# Changing a nanobody's interface with a Serratia DUF1496 protein

The target is a DUF1496 domain-containing protein from Serratia, possibly just one domain of it. Its site consists mostly of strands that mix hydrophobic and charged side chains.

Target sequence: MKATVLCITPSEEAVGYLTAGKQYDIESTCSDGKCVRVIDDQGDEISIFVDQSSYGKFRELPKL

Starting nanobody: QLQLVESGGGLVQPGGSLRLSCEASGFTFPDVIDAWYRQAPGKQRELVAFILYNGVTRYADSVKGRFTISRDNAKNTVYLQMNSLRPEDTAIYYCAKYVEDESGRLDPYWGKGTPVTVSS

Predicted starting complex, target first:
Amino acid sequence: MKATVLCITPSEEAVGYLTAGKQYDIESTCSDGKCVRVIDDQGDEISIFVDQSSYGKFRELPKL
Amino acid sequence: QLQLVESGGGLVQPGGSLRLSCEASGFTFPDVIDAWYRQAPGKQRELVAFILYNGVTRYADSVKGRFTISRDNAKNTVYLQMNSLRPEDTAIYYCAKYVEDESGRLDPYWGKGTPVTVSS
Repeated sequence: MKATVLCITPSEEAVGYLTAGKQYDIESTCSDGKCVRVIDDQGDEISIFVDQSSYGKFRELPKL
Repeated sequence: QLQLVESGGGLVQPGGSLRLSCEASGFTFPDVIDAWYRQAPGKQRELVAFILYNGVTRYADSVKGRFTISRDNAKNTVYLQMNSLRPEDTAIYYCAKYVEDESGRLDPYWGKGTPVTVSS
């Protein structure tokens, strides 16, 4: 089962790159285990610190 | 005390419909995420659908167009309307509520599960 990160609410800065309600495939995890890397809506790889992300509020969920 | 009580499962023929309900008690705010999962014997539990606090819904491709998740906040109840049921929909269906903990992480609370069997 592939894990994703769900964007619950993007921050004001991230509204152009992340969509509320969209699951993003986890492409890799950061070496310290504190973040995941995803491809945003514009095709760029970004790092999301799920507990404290500046991009907004996120939750890991299984892929639909 | 938070409780989730599921109902609406049963035996149905292919092409039939069922509506599952998940009534929450002891919970005074909307959840961040309400979800339905299912698990067939010998398989891993899979996410079927979810609804966010703001009303956005998402569905697994295998159920899109046939299943509808909805929420009635006045009744503290989340529903899964399942139409055009197929034998491969046979599973135990679980509701889950994701509630923010003291650290800001969302932890799931699970219902007991309600069995659905789609068979001739």

Numbering runs sequentially along each chain, not by an antibody scheme, and residues belong to the binder unless marked as the target's. All structures and outcomes are computed, so experiments might show something different.

## Phe50 to Tyr, Val56 to Tyr, Tyr59 to Asn

From what the model says, these CDR2 changes likely diminish binding greatly. Phe50 originally rests against target Leu6, Gln23, Leu61 and Leu64, while the other two make only glancing contact. A hydroxyl may suit that largely hydrophobic patch poorly, but the mutant cannot be placed reliably and no change is isolated.

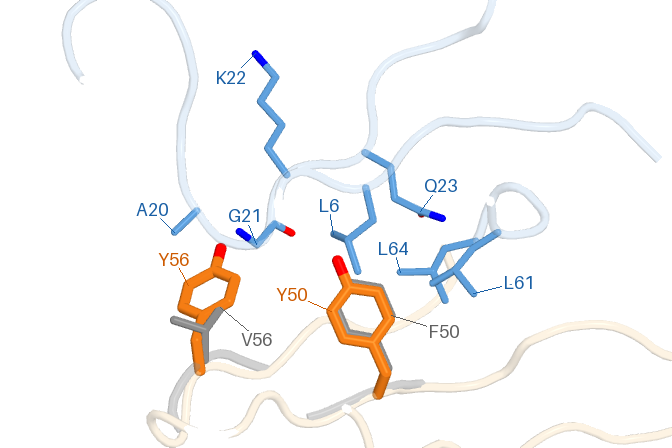
Phe50 to Tyr and Val56 to Tyr on the earlier pose, with old side chains gray, new ones orange and target residues, including Leu6, Ala20 and Leu61, blue. Here and below, any dashes link polar atoms that lie close in one sampled model; some don't hold up in repeat predictions, and the text doesn't count them.

## Tyr59 to Ile

Against the target, the Ile59 mutant is predicted to perform on par with the starting design, which is retained. Either side chain only grazes target Leu64, suggesting that this CDR2 position contributes little.

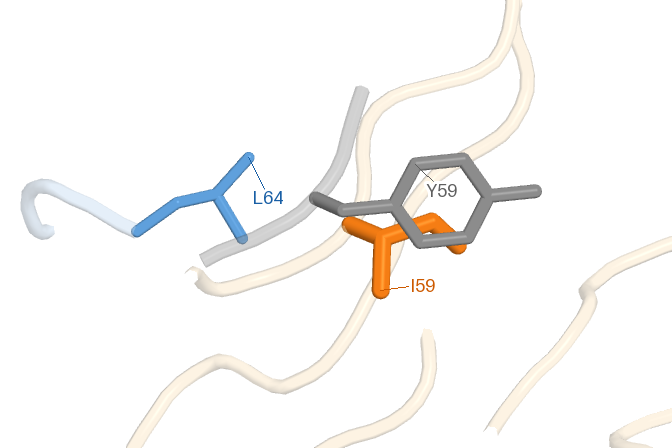
Tyr59 to Ile beside target Leu64.

## Leu52 to Tyr, Asn54 to Gln, Leu106 to Trp

The predicted binding verdict is much worse. Leu52 and Asn54 skim the target around Gly21 and Ala20, while Leu106 in CDR3 lies against target Arg59 and hydrogen-bonds to it through the backbone. Three larger side chains may crowd the interface, though no dependable pose confirms this.

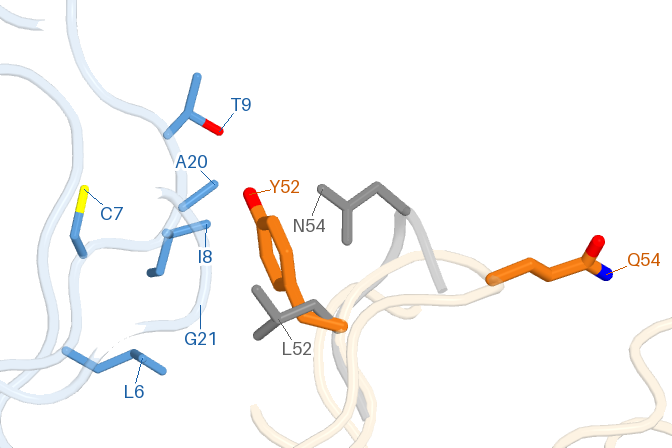
Leu52 to Tyr and Asn54 to Gln on the earlier pose, near target Ile8 and Ala20.

## Leu52 to Tyr, Tyr59 to Thr, Glu100 to Gln

The model suggests that this trio weakens binding sharply. Neutral glutamine cannot keep Glu100's salt bridge to target Lys57, and Tyr52 again adds bulk near target Leu6 and Ile8. Either could matter, but the mutant's placement is uncertain.

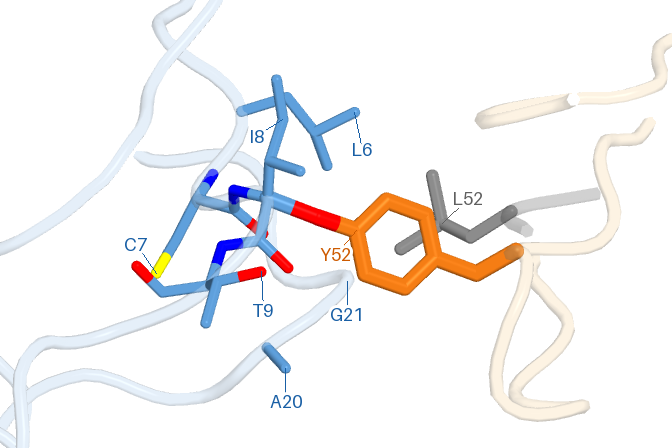
Leu52 to Tyr near target Leu6, Ile8 and Gly21.

## Tyr98 to Phe

The Phe98 mutant is predicted to perform worse than the best design so far. Tyr98 in CDR3 sits against target Arg59 and Leu61, and removing just its hydroxyl leaves no trustworthy pose. The contacts include no hydrogen bond that would explain this.

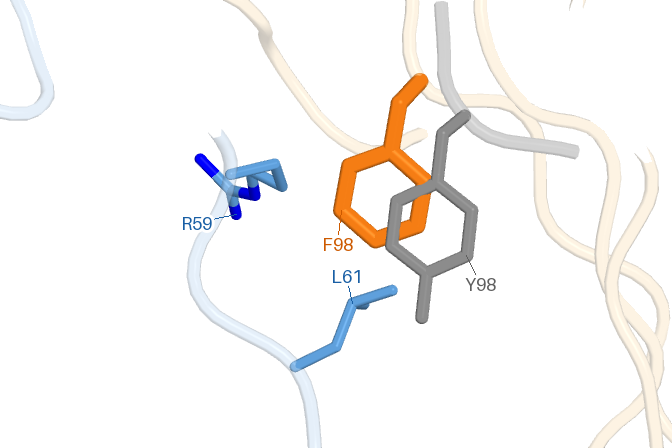
Tyr98 to Phe beside target Arg59 and Leu61.

## Leu52 to His, Arg58 to Thr, Arg105 to Tyr

The computed verdict on binding is far worse. Arg58 in CDR2 hydrogen-bonds to the backbone of target Gly21, whereas Leu52 and Arg105 only brush the target. Threonine may be too short to make that bond, although the new contacts are unresolved.

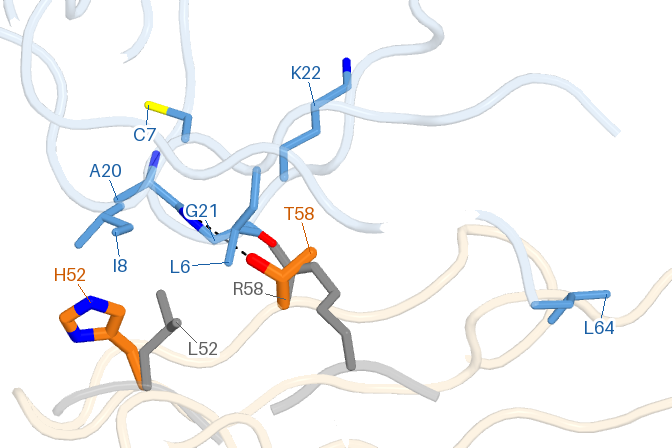
Leu52 to His and Arg58 to Thr near target Ile8 and Gly21.

## Tyr53 to Thr, Arg58 to Thr, Pro108 to Ala

According to the model, these changes likely diminish binding severely. Tyr53 in CDR2 covers target Ile8 and hydrogen-bonds to target Thr9, while Pro108 hardly meets target Arg59. Shortening both Tyr53 and Arg58 plausibly removes two anchors, and no convincing pose emerges.

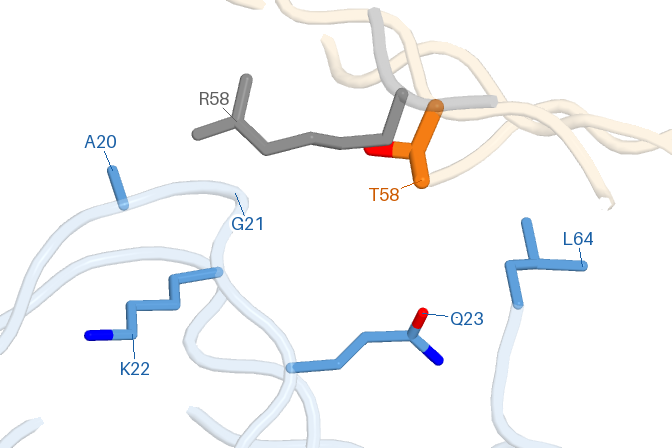
Arg58 to Thr near target Gly21 and Leu64.

## Phe29 to Tyr, Val32 to Leu, Arg105 to Lys

This mutant is expected to perform about as well as the best design so far, and is not kept. In CDR1, position 29 makes no lasting contact, and Leu32 meets target Ile8 as valine does. Lys105 preserves the positive charge and faint contact with target Asp51.

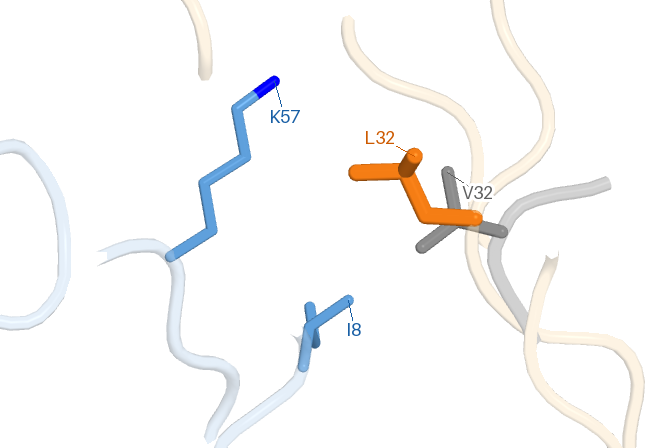
Val32 to Leu with target Ile8 and Lys57.

## Phe50 to Leu, Tyr98 to Ile, Leu106 to Tyr

The modelled verdict is much weaker binding. Two aromatic rings that contact target Leu61 become smaller aliphatic groups, while position 106 grows beside target Arg59. Losing those broad surfaces may spoil the fit, but the resulting arrangement is unclear.

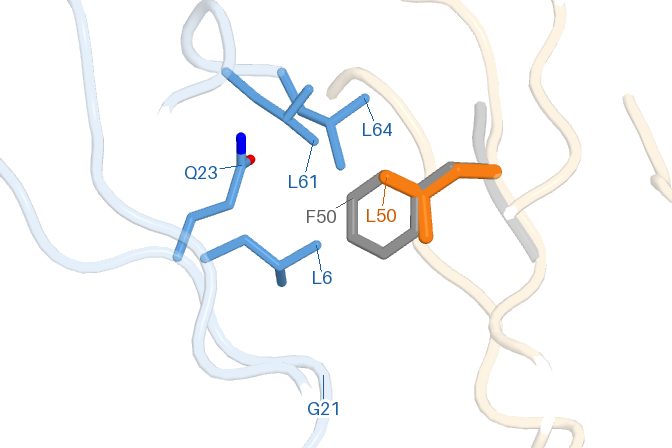
Phe50 to Leu on the earlier pose, with target Leu6, Gln23, Leu61 and Leu64.

## Ile33 to Arg

From what the model says, Ile33 to Arg likely weakens binding greatly. This CDR1 isoleucine nestles against target Leu6, Ile8 and Arg59. The mutant has no reliable placement, but a long, positive side chain probably fits badly among two hydrophobic residues and another arginine.

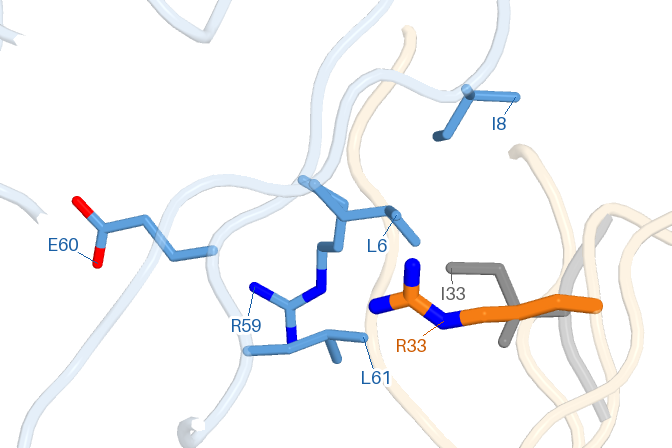
Ile33 to Arg on the earlier pose, with target Leu6, Ile8 and Arg59.

## Leu106 to Ile

Against the target, the Ile106 mutant is predicted to perform better, and it becomes the best design so far. Position 106 keeps its backbone hydrogen bond to target Arg59 but stops packing against it. Elsewhere, Arg58 gains contact with target Leu64, and Glu100 settles against target Lys57. Isoleucine's branching near the backbone may help seat the loop.

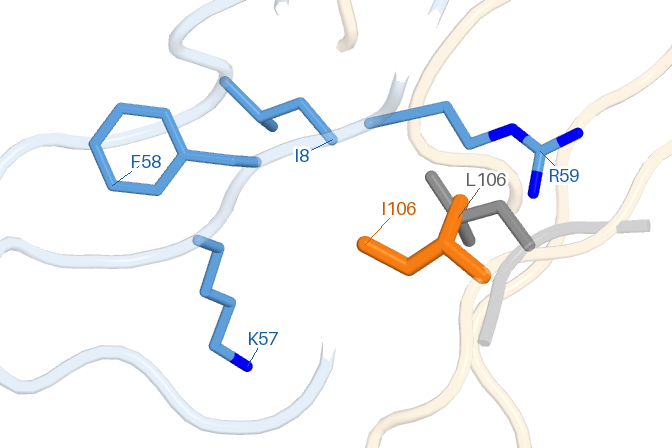
Leu106 to Ile near target Lys57, Phe58 and Arg59.

## Val32 to Ile, Tyr98 to Phe, Asp107 to Tyr

The predicted binding verdict is worse than for the Ile106 design. Tyr107 forfeits aspartate's salt bridge to target Arg59, Ile32 leaves target Ile8, and Phe98 trades target Arg59 and Leu61 for Leu64. The pose shifts, also bringing Ile33 and Tyr37 onto target Leu64 and off target Ile8 and Pro62, respectively. The new contacts apparently fail to compensate.

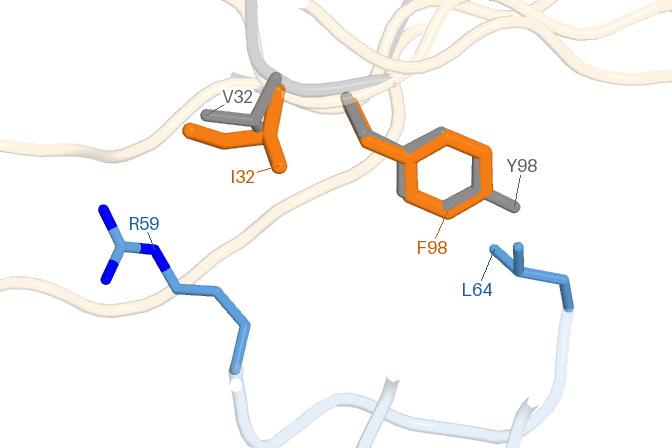
Tyr98 to Phe and Val32 to Ile near target Arg59 and Leu64, with the old binder overlaid on the new pose.

## Tyr53 to Met, Arg58 to Gly, Tyr59 to Trp

The model indicates that these changes likely diminish binding. Met53 loses hold of target Ile8 and Thr9, Gly58 loses the hydrogen bond to target Gly21, and Trp59 merely skims target Leu64. Phe50 also parts from target Gln23 and Leu61, suggesting that CDR2 loosens more widely.

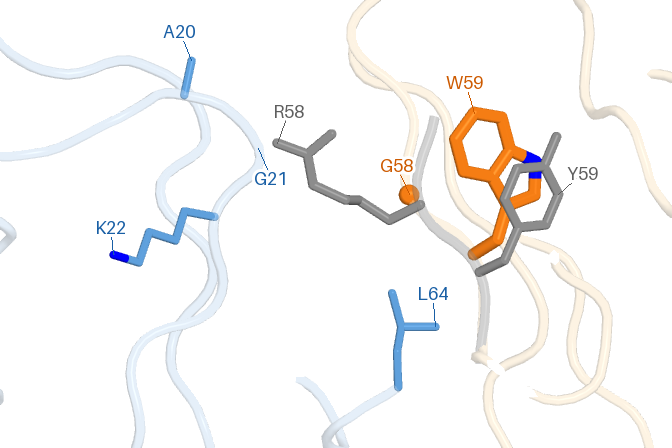
Arg58 to Gly and Tyr59 to Trp near target Gly21 and Leu64.

## Pro108 to Asp

The Asp108 mutant is predicted to outperform the best design so far, and the change is carried forward with Ile106. Where proline scarcely reaches target Arg59, aspartate lies against it and forms a salt bridge. This charge pairing probably explains the gain, though Leu52 also closes onto target Gly21.

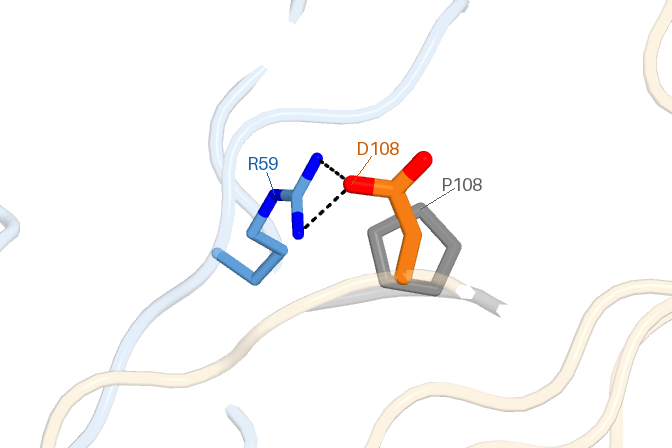
Pro108 to Asp beside target Arg59.

## Tyr53 to Thr, Tyr98 to Thr, Glu100 to Asp

The computed verdict is far weaker binding. Thr53 loses target Ile8 and Thr9, while Thr98 loses target Leu61 and only brushes target Arg59. Asp100 keeps the salt bridge to target Lys57 without glutamate's packing, and Asp108 sits less snugly on target Arg59. Charge pairing seemingly cannot make up for the lost surface contact.

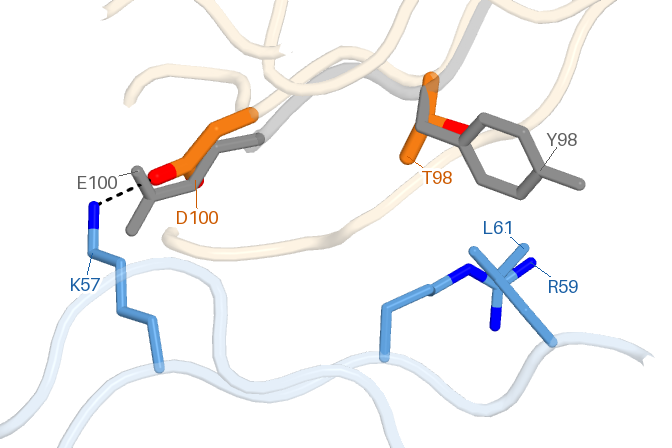
Tyr98 to Thr and Glu100 to Asp with target Lys57, Arg59 and Leu61.

## Val32 to Arg, Tyr53 to Phe, Val56 to Ile

By the model's account, these changes likely enhance binding, and all three are kept. Arg32 and Phe53 both maintain contact with target Ile8, although the hydrogen bond to target Thr9 disappears. Ile56 rests on target Ala20, whereas valine only grazes target Gly21. Leu52 and Glu100 lose their packing against target Gly21 and Lys57, respectively. The added hydrophobic contact may help, but no single change can take the credit.

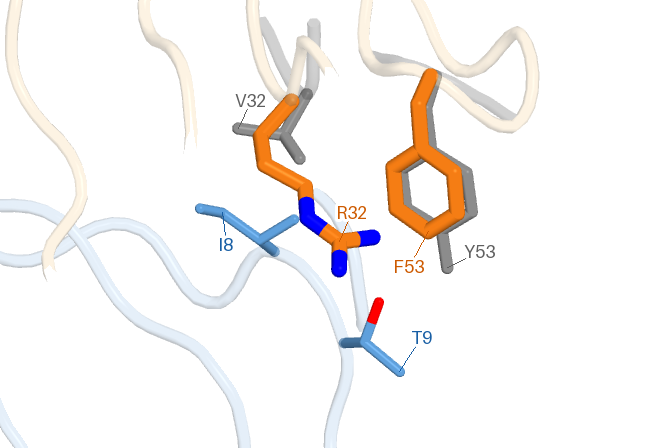
Tyr53 to Phe and Val32 to Arg near target Ile8 and Thr9.

## Pro30 to Glu

The Glu30 mutant is predicted to perform on par with the best design so far, and is not adopted. Neither residue at this CDR1 position engages the target consistently. Elsewhere, Glu100 regains close contact with target Lys57, while Gln44 loses target Met1.

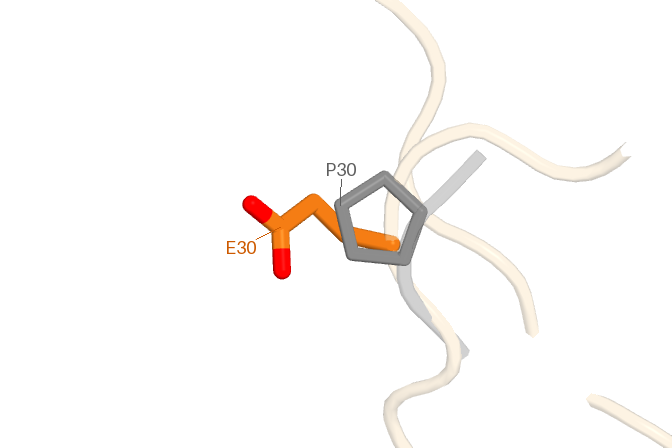
Pro30 to Glu, with no target residue near enough to draw.

## The final design and what the target wants

The overall best design combines Val32 to Arg, Tyr53 to Phe, Val56 to Ile, Leu106 to Ile and Pro108 to Asp. Its predicted binding is far better than the starting design's, and its interface is modelled with confidence.

Final sequence: QLQLVESGGGLVQPGGSLRLSCEASGFTFPDRIDAWYRQAPGKQRELVAFILFNGITRYADSVKGRFTISRDNAKNTVYLQMNSLRPEDTAIYYCAKYVEDESGRIDDYWGKGTPVTVSS

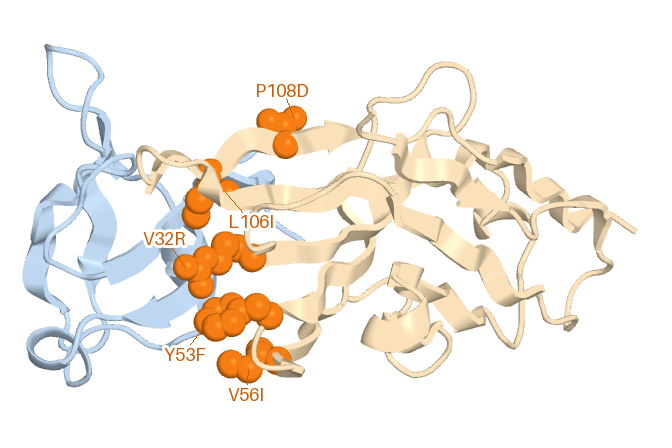
The final complex, with the target pale blue, the binder pale orange and side chains that differ from the start as orange spheres.

The predictions favor a hydrophobic core over target Leu6, Ile8, Leu61 and Leu64, built from Ile33 and aromatic rings at positions 50, 53 and 98. Framework residues Tyr37, Leu47 and Ala60 add contacts near the target's C-terminal end. Phenylalanine serves at 53, whereas 98 prefers tyrosine. Ile56 extends the interface to target Ala20, and Arg58 reaches the backbone of target Gly21.

In CDR3, they favor complementary charges: Glu100 for target Lys57, Asp108 for target Arg59 and, in the final model, Arg105 for target Asp51. Isoleucine is preferred to leucine at 106, with the backbone hydrogen bond intact.

Positions 29, 30 and 59 show little to gain. The predictions argue against arginine at 33 and, less directly because these changes come in combinations, against bulky rings at 52 or 106 and smaller side chains at 50, 58 or 98, as well as losing the ring at 53.